Client: The target is a bacterial cold shock domain-containing protein: MSGTNGTNGNHLKGRVKWFNDQKGFGFITRENSPDVFVHHSAIRMEGFRTLREGEEVQFELLESPKGLQAVNVSRPD

The starting design is a 93-residue minibinder: QNHFLSFREALEALIELLKRLKKQVDDLTVEDIADLFEDNFRDLVEDIDDEVADRMVDFFIFAQNAFRAFFNSDSKDALRKNFEKAIKKLESQ

Co-folded model of the target and the binder:
């Protein structure tokens, strides 16, 4: 049911700049925007919570006292 | 042969990286400084084990936050001040 998704189309898109599988974090890049830190716990996929360099992803920005990071990171569509 | 850095050594390496980038604020573009941070940060991550990496995650996020103003104002003075804040915060750990 489309009404179950908590998003209203405000997902951002970017590409994985690099991601270290062993340490579980990396960065997502977009044009004309700062690169965004991503931790593996923010990856919203069934199975492995990892990303591959150059992979296109969609995500949301979380602003917290510690800084800006990507959350709800998934493959597009 | 190199051993993985301890938590304290990794924290000091992150502090030293920020200090070096702060010194280059006047000589490089903000984008160049951000690229240098991420390249050196990537290298640092390779020198630590998983336990140290887990302890460092919040510090990595905090250090990355120093670049937050970089697209908002492109002000080198603001970037320098953000580096100073981040360095002081990390040094207090």
């Amino acid at each position: 049911m489309s009404g179950t998704n908590g998003t209203n189309g405000n997902h951002l898109k970017g590409r994985v700049k690099w991601f270290n599988d062993q340490k579980g974090f990396g960065f997502i890049t977009r044009e004309n925007s700062p690169d965004v830190f991503v931790h593996h716990s923010a990856i919203r996929m069934e199975g492995f919570r990892t990303l591959r360099e150059g992979e296109e992803v969609q995500f949301e920005l979380l602003e917290s006292p510690k800084g800006l990071q990507a959350v709800n990171v998934s493959r597009p569509d | 042969q190199n051993h993985f850095l301890s938590f304290r050594e990794a924290l000091e390496a992150l502090i030293e990286l920020l200090k070096r980038l702060k010194k280059q604020v006047d000589d490089l573009t903000v984008e160049d400084i951000a690229d240098l941070f991420e390249d050196n940060f990537r290298d640092l991550v390779e020198d630590i084990d998983d336990e140290v990496a887990d302890r460092m995650v919040d510090f990595f996020i905090f250090a990355q936050n120093a670049f937050r103003a970089f697209f908002n104002s492109d002000s080198k003075d603001a970037l320098r001040k953000n580096f100073e804040k981040a360095i002081k915060k990390l040094e207090s750990q």

Where do they meet?

Consultant: The target's strands present an aromatic patch of Trp18, Phe25, Phe27 and Phe37, bordered by charged residues such as Lys17, Lys23, Asp35 and Lys66. The binder covers it with its second and third helices and adjoining loops. All structures and outcomes here are computed, not measured.

Client: What does Arg68Gln do? The binder's loop arginine forms a salt bridge with target Glu63.

Consultant: Predicted binding is essentially unchanged, so the starting design stands. Gln68 lies against target Gly67 and Leu68, which may offset the lost charge pair.

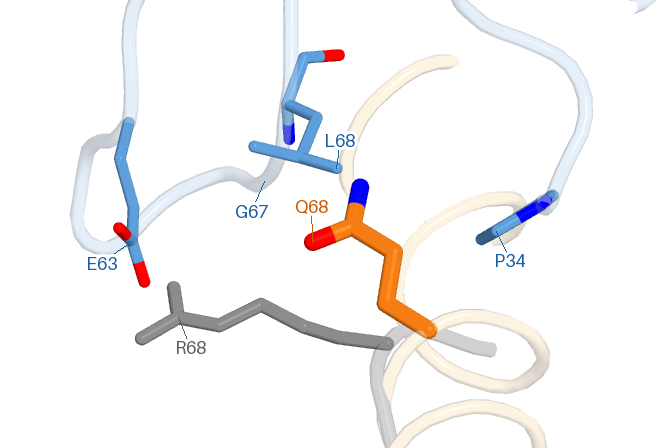
Arg68Gln near target Pro34, Glu63, Gly67 and Leu68, with the old side chain gray, the new one orange and target residues blue. Here and below, any dashes link polar atoms that lie close in one sampled model; the text follows the consensus of the predictions, so the two can differ.

Client: And Ala53Asn, in the third helix, where alanine rests against target Lys23?

Consultant: It ranks worse and is dropped. No reliable bound arrangement emerges, so I can only suggest that a larger, polar group fits poorly there.

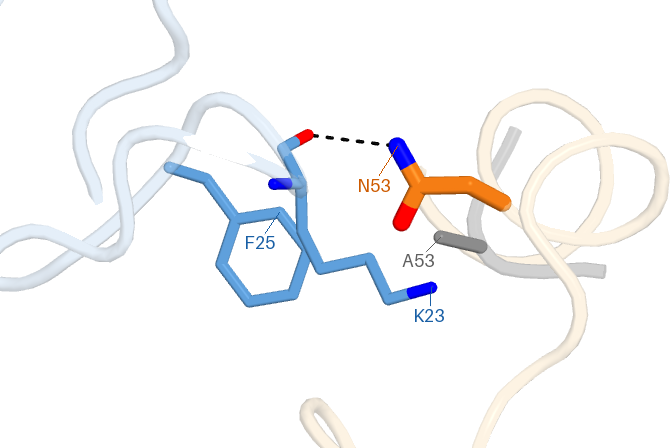
Ala53Asn with target Lys23 and Phe25.

Client: The binder's own Phe37, in the second helix, only grazes target Phe27. How does Phe37Ser fare?

Consultant: It underperforms in silico, again with an uncertain placement. Such a faint contact hardly explains that; perhaps the ring supports the binder's fold.

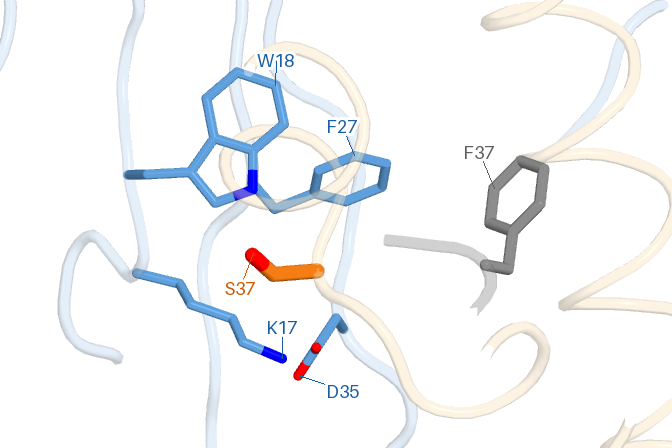
Binder Phe37Ser laid onto the earlier design's pose, with target Lys17, Trp18, Phe27 and Asp35.

Client: What about Asp58Gln? This third-helix aspartate lies against target Lys66 and makes a salt bridge to it.

Consultant: The two rank about equally, so Asp58 stays. Glutamine hydrogen-bonds to the same lysine, suggesting that the negative charge is dispensable.

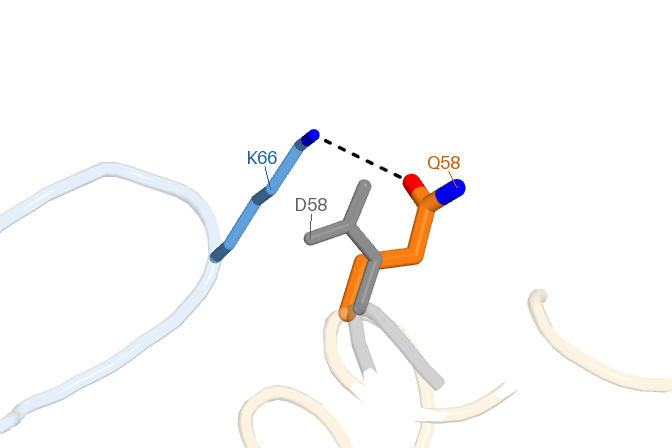
Asp58Gln with target Lys66.

Client: One helical turn along, binder Ile61 contacts target Phe37, Lys66 and Gly67. What happens with Ile61Leu?

Consultant: Predicted binding is greatly improved, making this the best design so far. Leu61 keeps the Phe37 and Lys66 contacts. Binder Asp50 gains a salt bridge to target Lys23 and binder Phe60 reaches target Phe27, while binder Phe41 loses touch with target Trp18 and Phe27. Leucine branches farther from the backbone and suits helices better, so it may let the binder settle more comfortably.

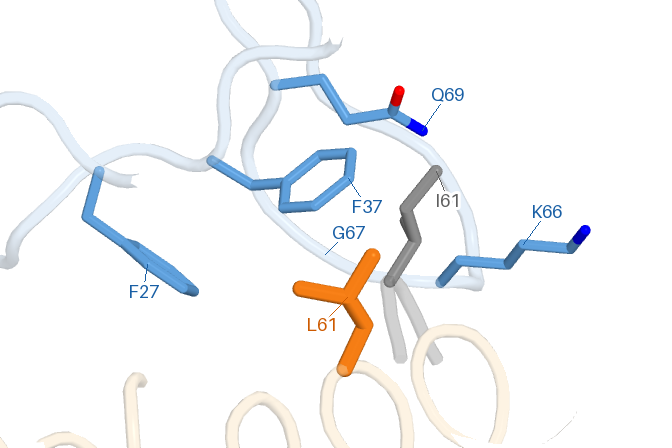
Ile61Leu with target Phe27, Phe37, Lys66, Gly67 and Gln69.

Client: Ile48, in the loop between those helices, hydrogen-bonds to target Lys23 through its backbone. How does Ile48Val compare?

Consultant: It outperforms the Leu61 design in silico, and both substitutions are carried forward. The backbone bond persists and no new contact appears, so the interface doesn't explain the gain. A smaller side chain might suit the loop.

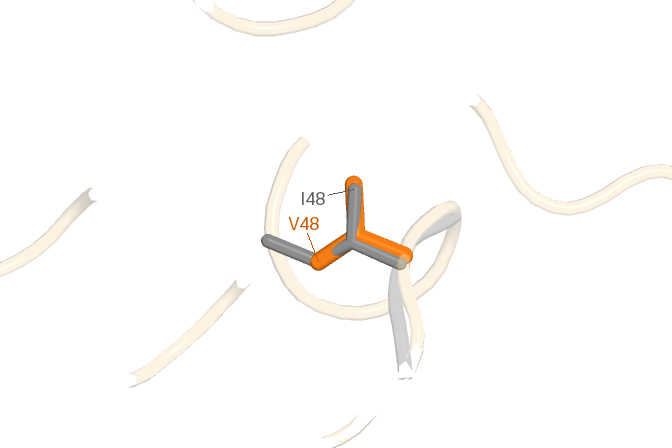
Ile48Val, with no target residue close enough to be drawn.

Client: Consider Arg42Lys/Glu46Asp in the second helix. Arg42 leans on target Trp18 and pairs with Glu53, while Glu46 hydrogen-bonds to target Asn20.

Consultant: That design ranks far worse. Lys42 still meets Trp18 and Asp46 still bonds to Asn20, but the Glu53 salt bridge disappears. Binder Glu38 also loses its packing on target Lys17 and its hydrogen bond to Trp18. Both charges are preserved, so reach and shape probably matter, though neither substitution can be singled out.

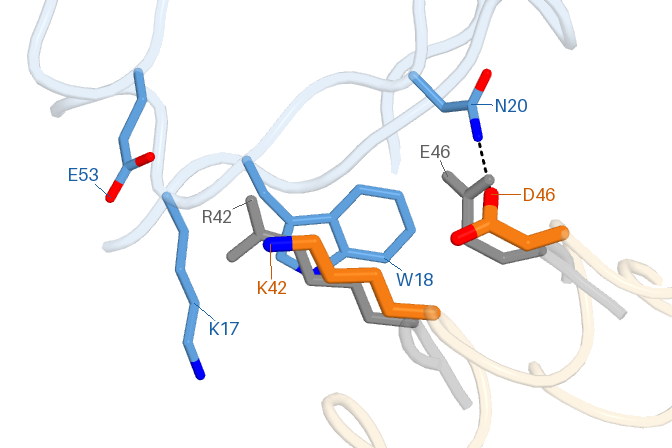
Arg42Lys/Glu46Asp with target Lys17, Trp18, Asn20 and Glu53.

Client: And Glu46Gln/Asp49Thr? That changes the partner of target Asn20 and a loop aspartate that just brushes target Lys23.

Consultant: Predicted binding is reduced. Gln46 and Thr49 only skim those respective residues, and binder Glu38 again loses its bond to target Trp18. The missing Asn20 hydrogen bond is a plausible cause, but the pair also removes negative charge near a lysine.

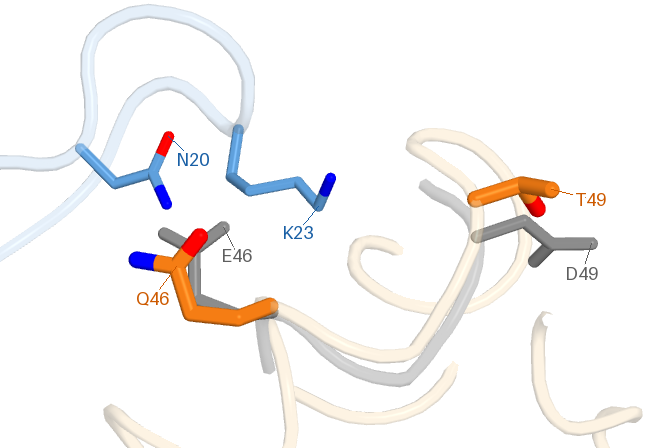
Glu46Gln/Asp49Thr with target Asn20 and Lys23.

Client: In the best design so far, Arg68 lies against target Pro34 and Leu68. What does Arg68Ser do?

Consultant: It ranks worse. Serine keeps Pro34 but no longer reaches the target's Leu68. Glutamine did reach it and was tolerated in the starting design, so length may count for more than charge.

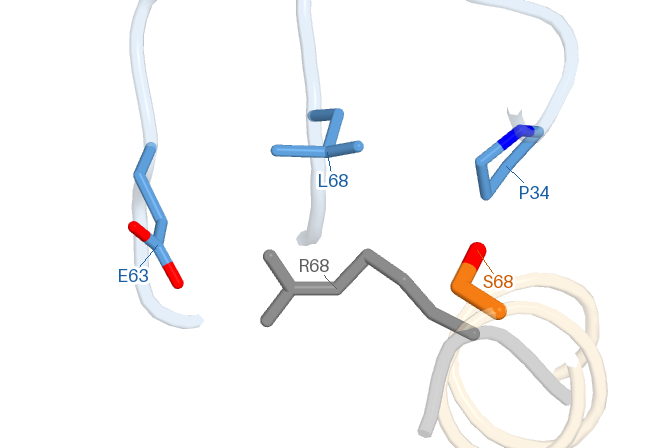
Arg68Ser with target Pro34, Glu63 and Leu68.

Client: Gln64, in the third helix, now makes only glancing contact with target Phe27 and Asp35. How about Gln64Tyr?

Consultant: The design underperforms by a wide margin in silico. Tyr64 does settle against Phe27, but binder Glu38 loses contacts with target Lys17 and Trp18, and binder Ala53 leaves target Phe25. The bulky ring may gain its own contact by nudging the rest out of place.

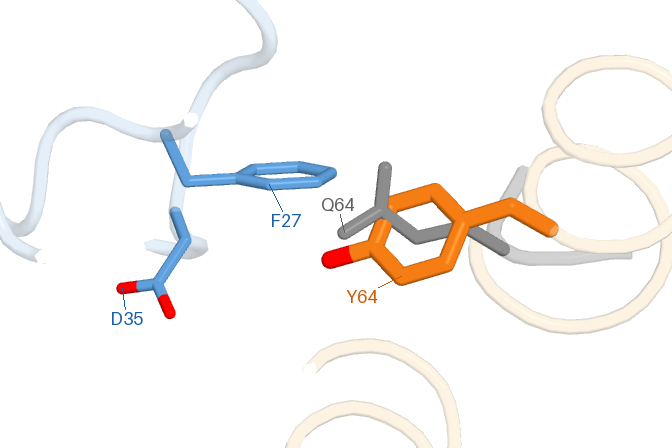
Gln64Tyr with target Phe27 and Asp35.

Client: What if Glu46Arg reverses the charge of the residue bonded to target Asn20?

Consultant: Predicted binding is reduced. Arg46 finds no lasting partner on the target. Glutamate can accept a hydrogen bond from the asparagine amide, a role that arginine's side chain cannot fill.

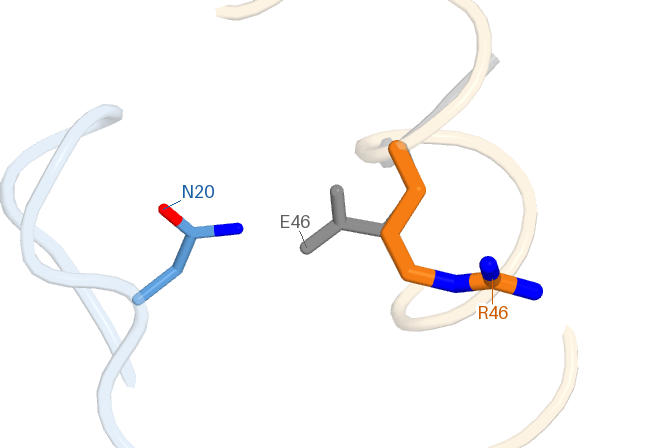
Glu46Arg with target Asn20.

Client: Take Val45Leu/Asp54Tyr. Val45, in the second helix, sits on target Phe25, and Asp54, in the third, lightly touches target Lys23 and Phe25.

Consultant: This ranks far worse. Leu45 contacts target Trp18, Lys23 and Phe25, and Tyr54 meets His39, yet binder Ala53 comes away from Phe25. The added bulk may disturb the fit, though I can't say which substitution is responsible.

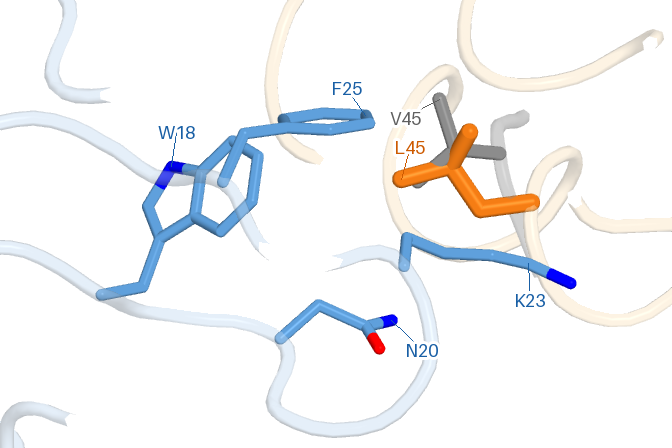
Val45Leu/Asp54Tyr with target Trp18, Asn20, Lys23 and Phe25.

Client: And Val45Gly, removing that side chain from above target Phe25?

Consultant: It underperforms in silico. Gly45 makes a backbone hydrogen bond to target Lys23, but neither it nor binder Ala53 covers Phe25. Lost hydrophobic packing and glycine's tendency to loosen helices could both contribute.

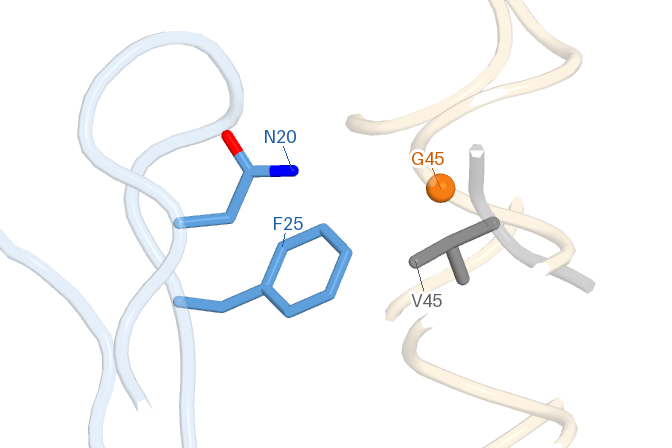
Val45Gly with target Asn20 and Phe25.

Client: How does Glu46Leu do, with a hydrophobic residue replacing the one bonded to target Asn20?

Consultant: It ranks worse. Leucine scarcely meets Asn20 and its side chain cannot hydrogen-bond. As with arginine, that points to the bond being useful, although the design containing Asp46 shows that keeping it is no guarantee.

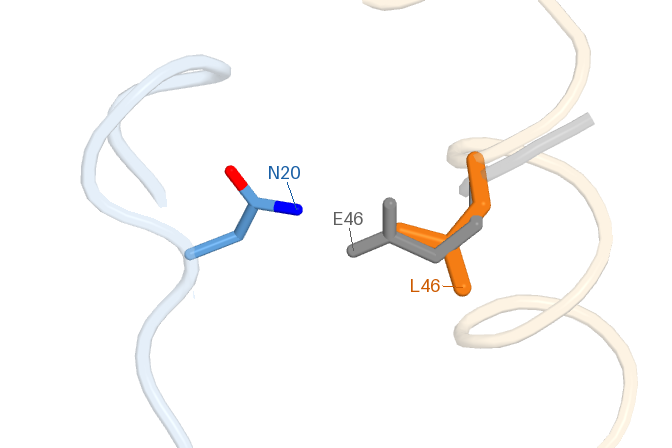
Glu46Leu with target Asn20.

Client: What about Arg42Trp/Arg68Met? The first arginine engages target Trp18 and Glu53, the second target Pro34 and Leu68.

Consultant: Predicted binding is sharply reduced, and the complex is too uncertain to read contacts from. Tryptophan cannot form the Glu53 salt bridge, which the Lys42 design also lacked. That hints at a role for Arg42, but both designs carry another substitution.

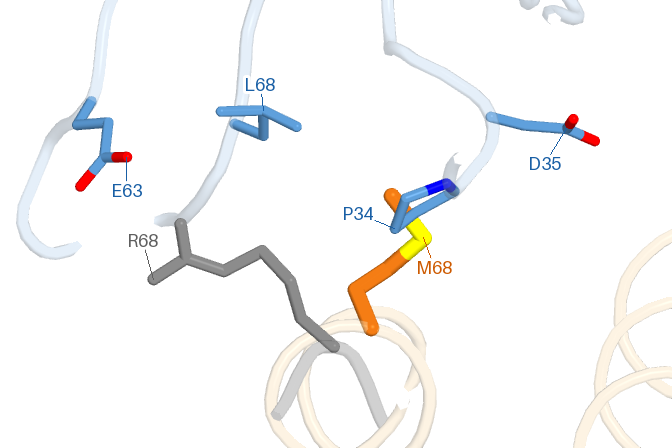
Arg68Met laid onto the earlier design's pose, with target Pro34, Asp35, Glu63 and Leu68.

Client: Consider Glu38Val/Asn40Tyr in the second helix. Glu38 touches target Lys17, Trp18, Phe27 and Asp35, with a salt bridge to Lys17 and a hydrogen bond to Trp18. Asn40 has no consistent target contact.

Consultant: The pair ranks better and becomes the best design so far. Val38 touches the same residues and bonds to Trp18 through the backbone, while binder Phe41 regains target Trp18 and Phe27. Valine gives up the salt bridge, but plausibly suits the aromatic surface and removes a negative charge close to target Asp35. Tyr40 makes no steady contact, but could act through the fold, so the credit belongs to the pair.

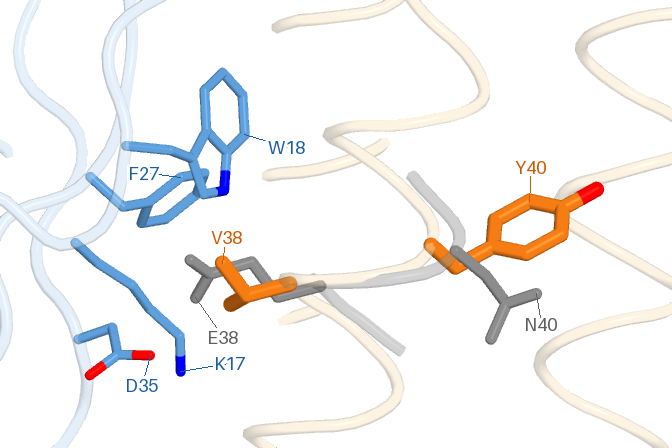
Glu38Val/Asn40Tyr with target Lys17, Trp18, Phe27 and Asp35.

Client: And Asp35Lys/Phe71Tyr? The binder's Asp35, in the second helix, pairs with target Lys17 but sits near the target's own Asp35. Loop residue Phe71 covers target Asn32, Ser33 and Pro34.

Consultant: Predicted binding is about the same, so neither is kept. Lys35 forms a salt bridge to target Asp35 and hydrogen bonds with Lys17, Thr29, Arg30 and Ser33. Tyr71 keeps its packing and bonds to the Ser33 backbone. These polar contacts may do little more than replace bonds to water.

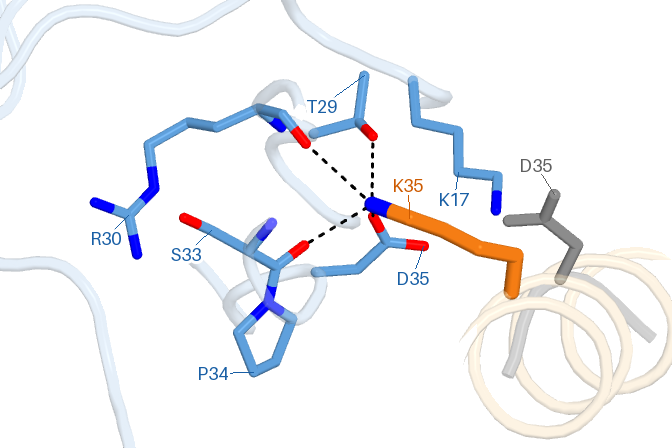
Asp35Lys with target Lys17, Thr29, Arg30, Ser33, Pro34 and Asp35.

Client: What does Asp58Ser do, given the aspartate's packing and salt bridge with target Lys66?

Consultant: The ranking holds level, and Asp58 stays. Serine hardly reaches the lysine, which agrees with the glutamine result: this pairing seems to contribute little.

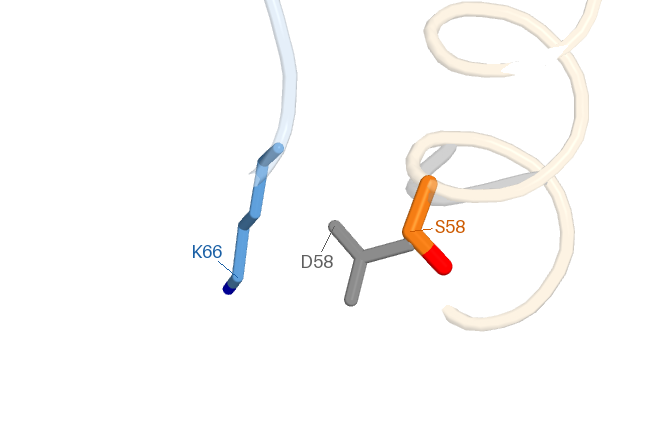
Asp58Ser with target Lys66.

Client: Which design is best overall?

Consultant: The one with Glu38Val/Asn40Tyr/Ile48Val/Ile61Leu. It ranks far better than the start, and its interface is predicted with confidence. Its sequence is: QNHFLSFREALEALIELLKRLKKQVDDLTVEDIADLFVDYFRDLVEDVDDEVADRMVDFFLFAQNAFRAFFNSDSKDALRKNFEKAIKKLESQ

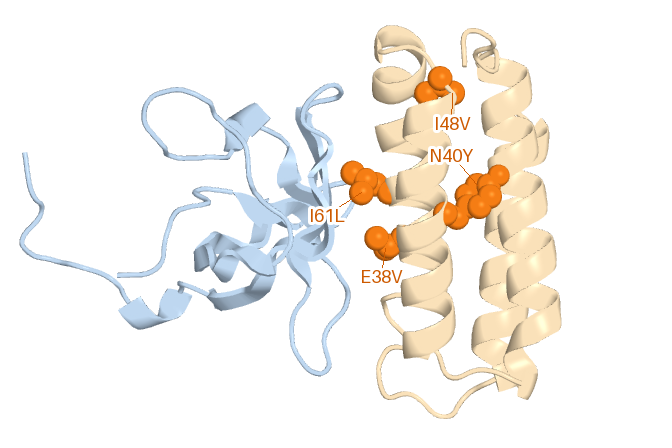
The final complex, with the target pale blue, the binder pale orange and side chains that differ from the start as orange spheres.

Client: So what does this target want from a binder?

Consultant: The predictions favor closely fitted hydrophobic side chains over its aromatic patch. On the binder, that means Leu61 against target Phe37, Phe41 across Trp18, Phe25 and Phe27, and compact Val45 and Ala53 at Phe25. Val38 is favored together with Tyr40, as is Val48 in the connecting loop.

Around the rim, they favor Glu46 bonding to target Asn20, probably Arg42 spanning target Trp18 and Glu53, and a side chain at 68 long enough to reach target Leu68. Position 58 tolerates other polar residues, and extra polar contacts from 35 and 71 bring no predicted gain.

They argue against a large ring at 64, asparagine at 53, glycine at 45, enlarging 45 and 54 together, and replacing the binder's Phe37 with serine. Added contacts appear to help only when the overall fit survives.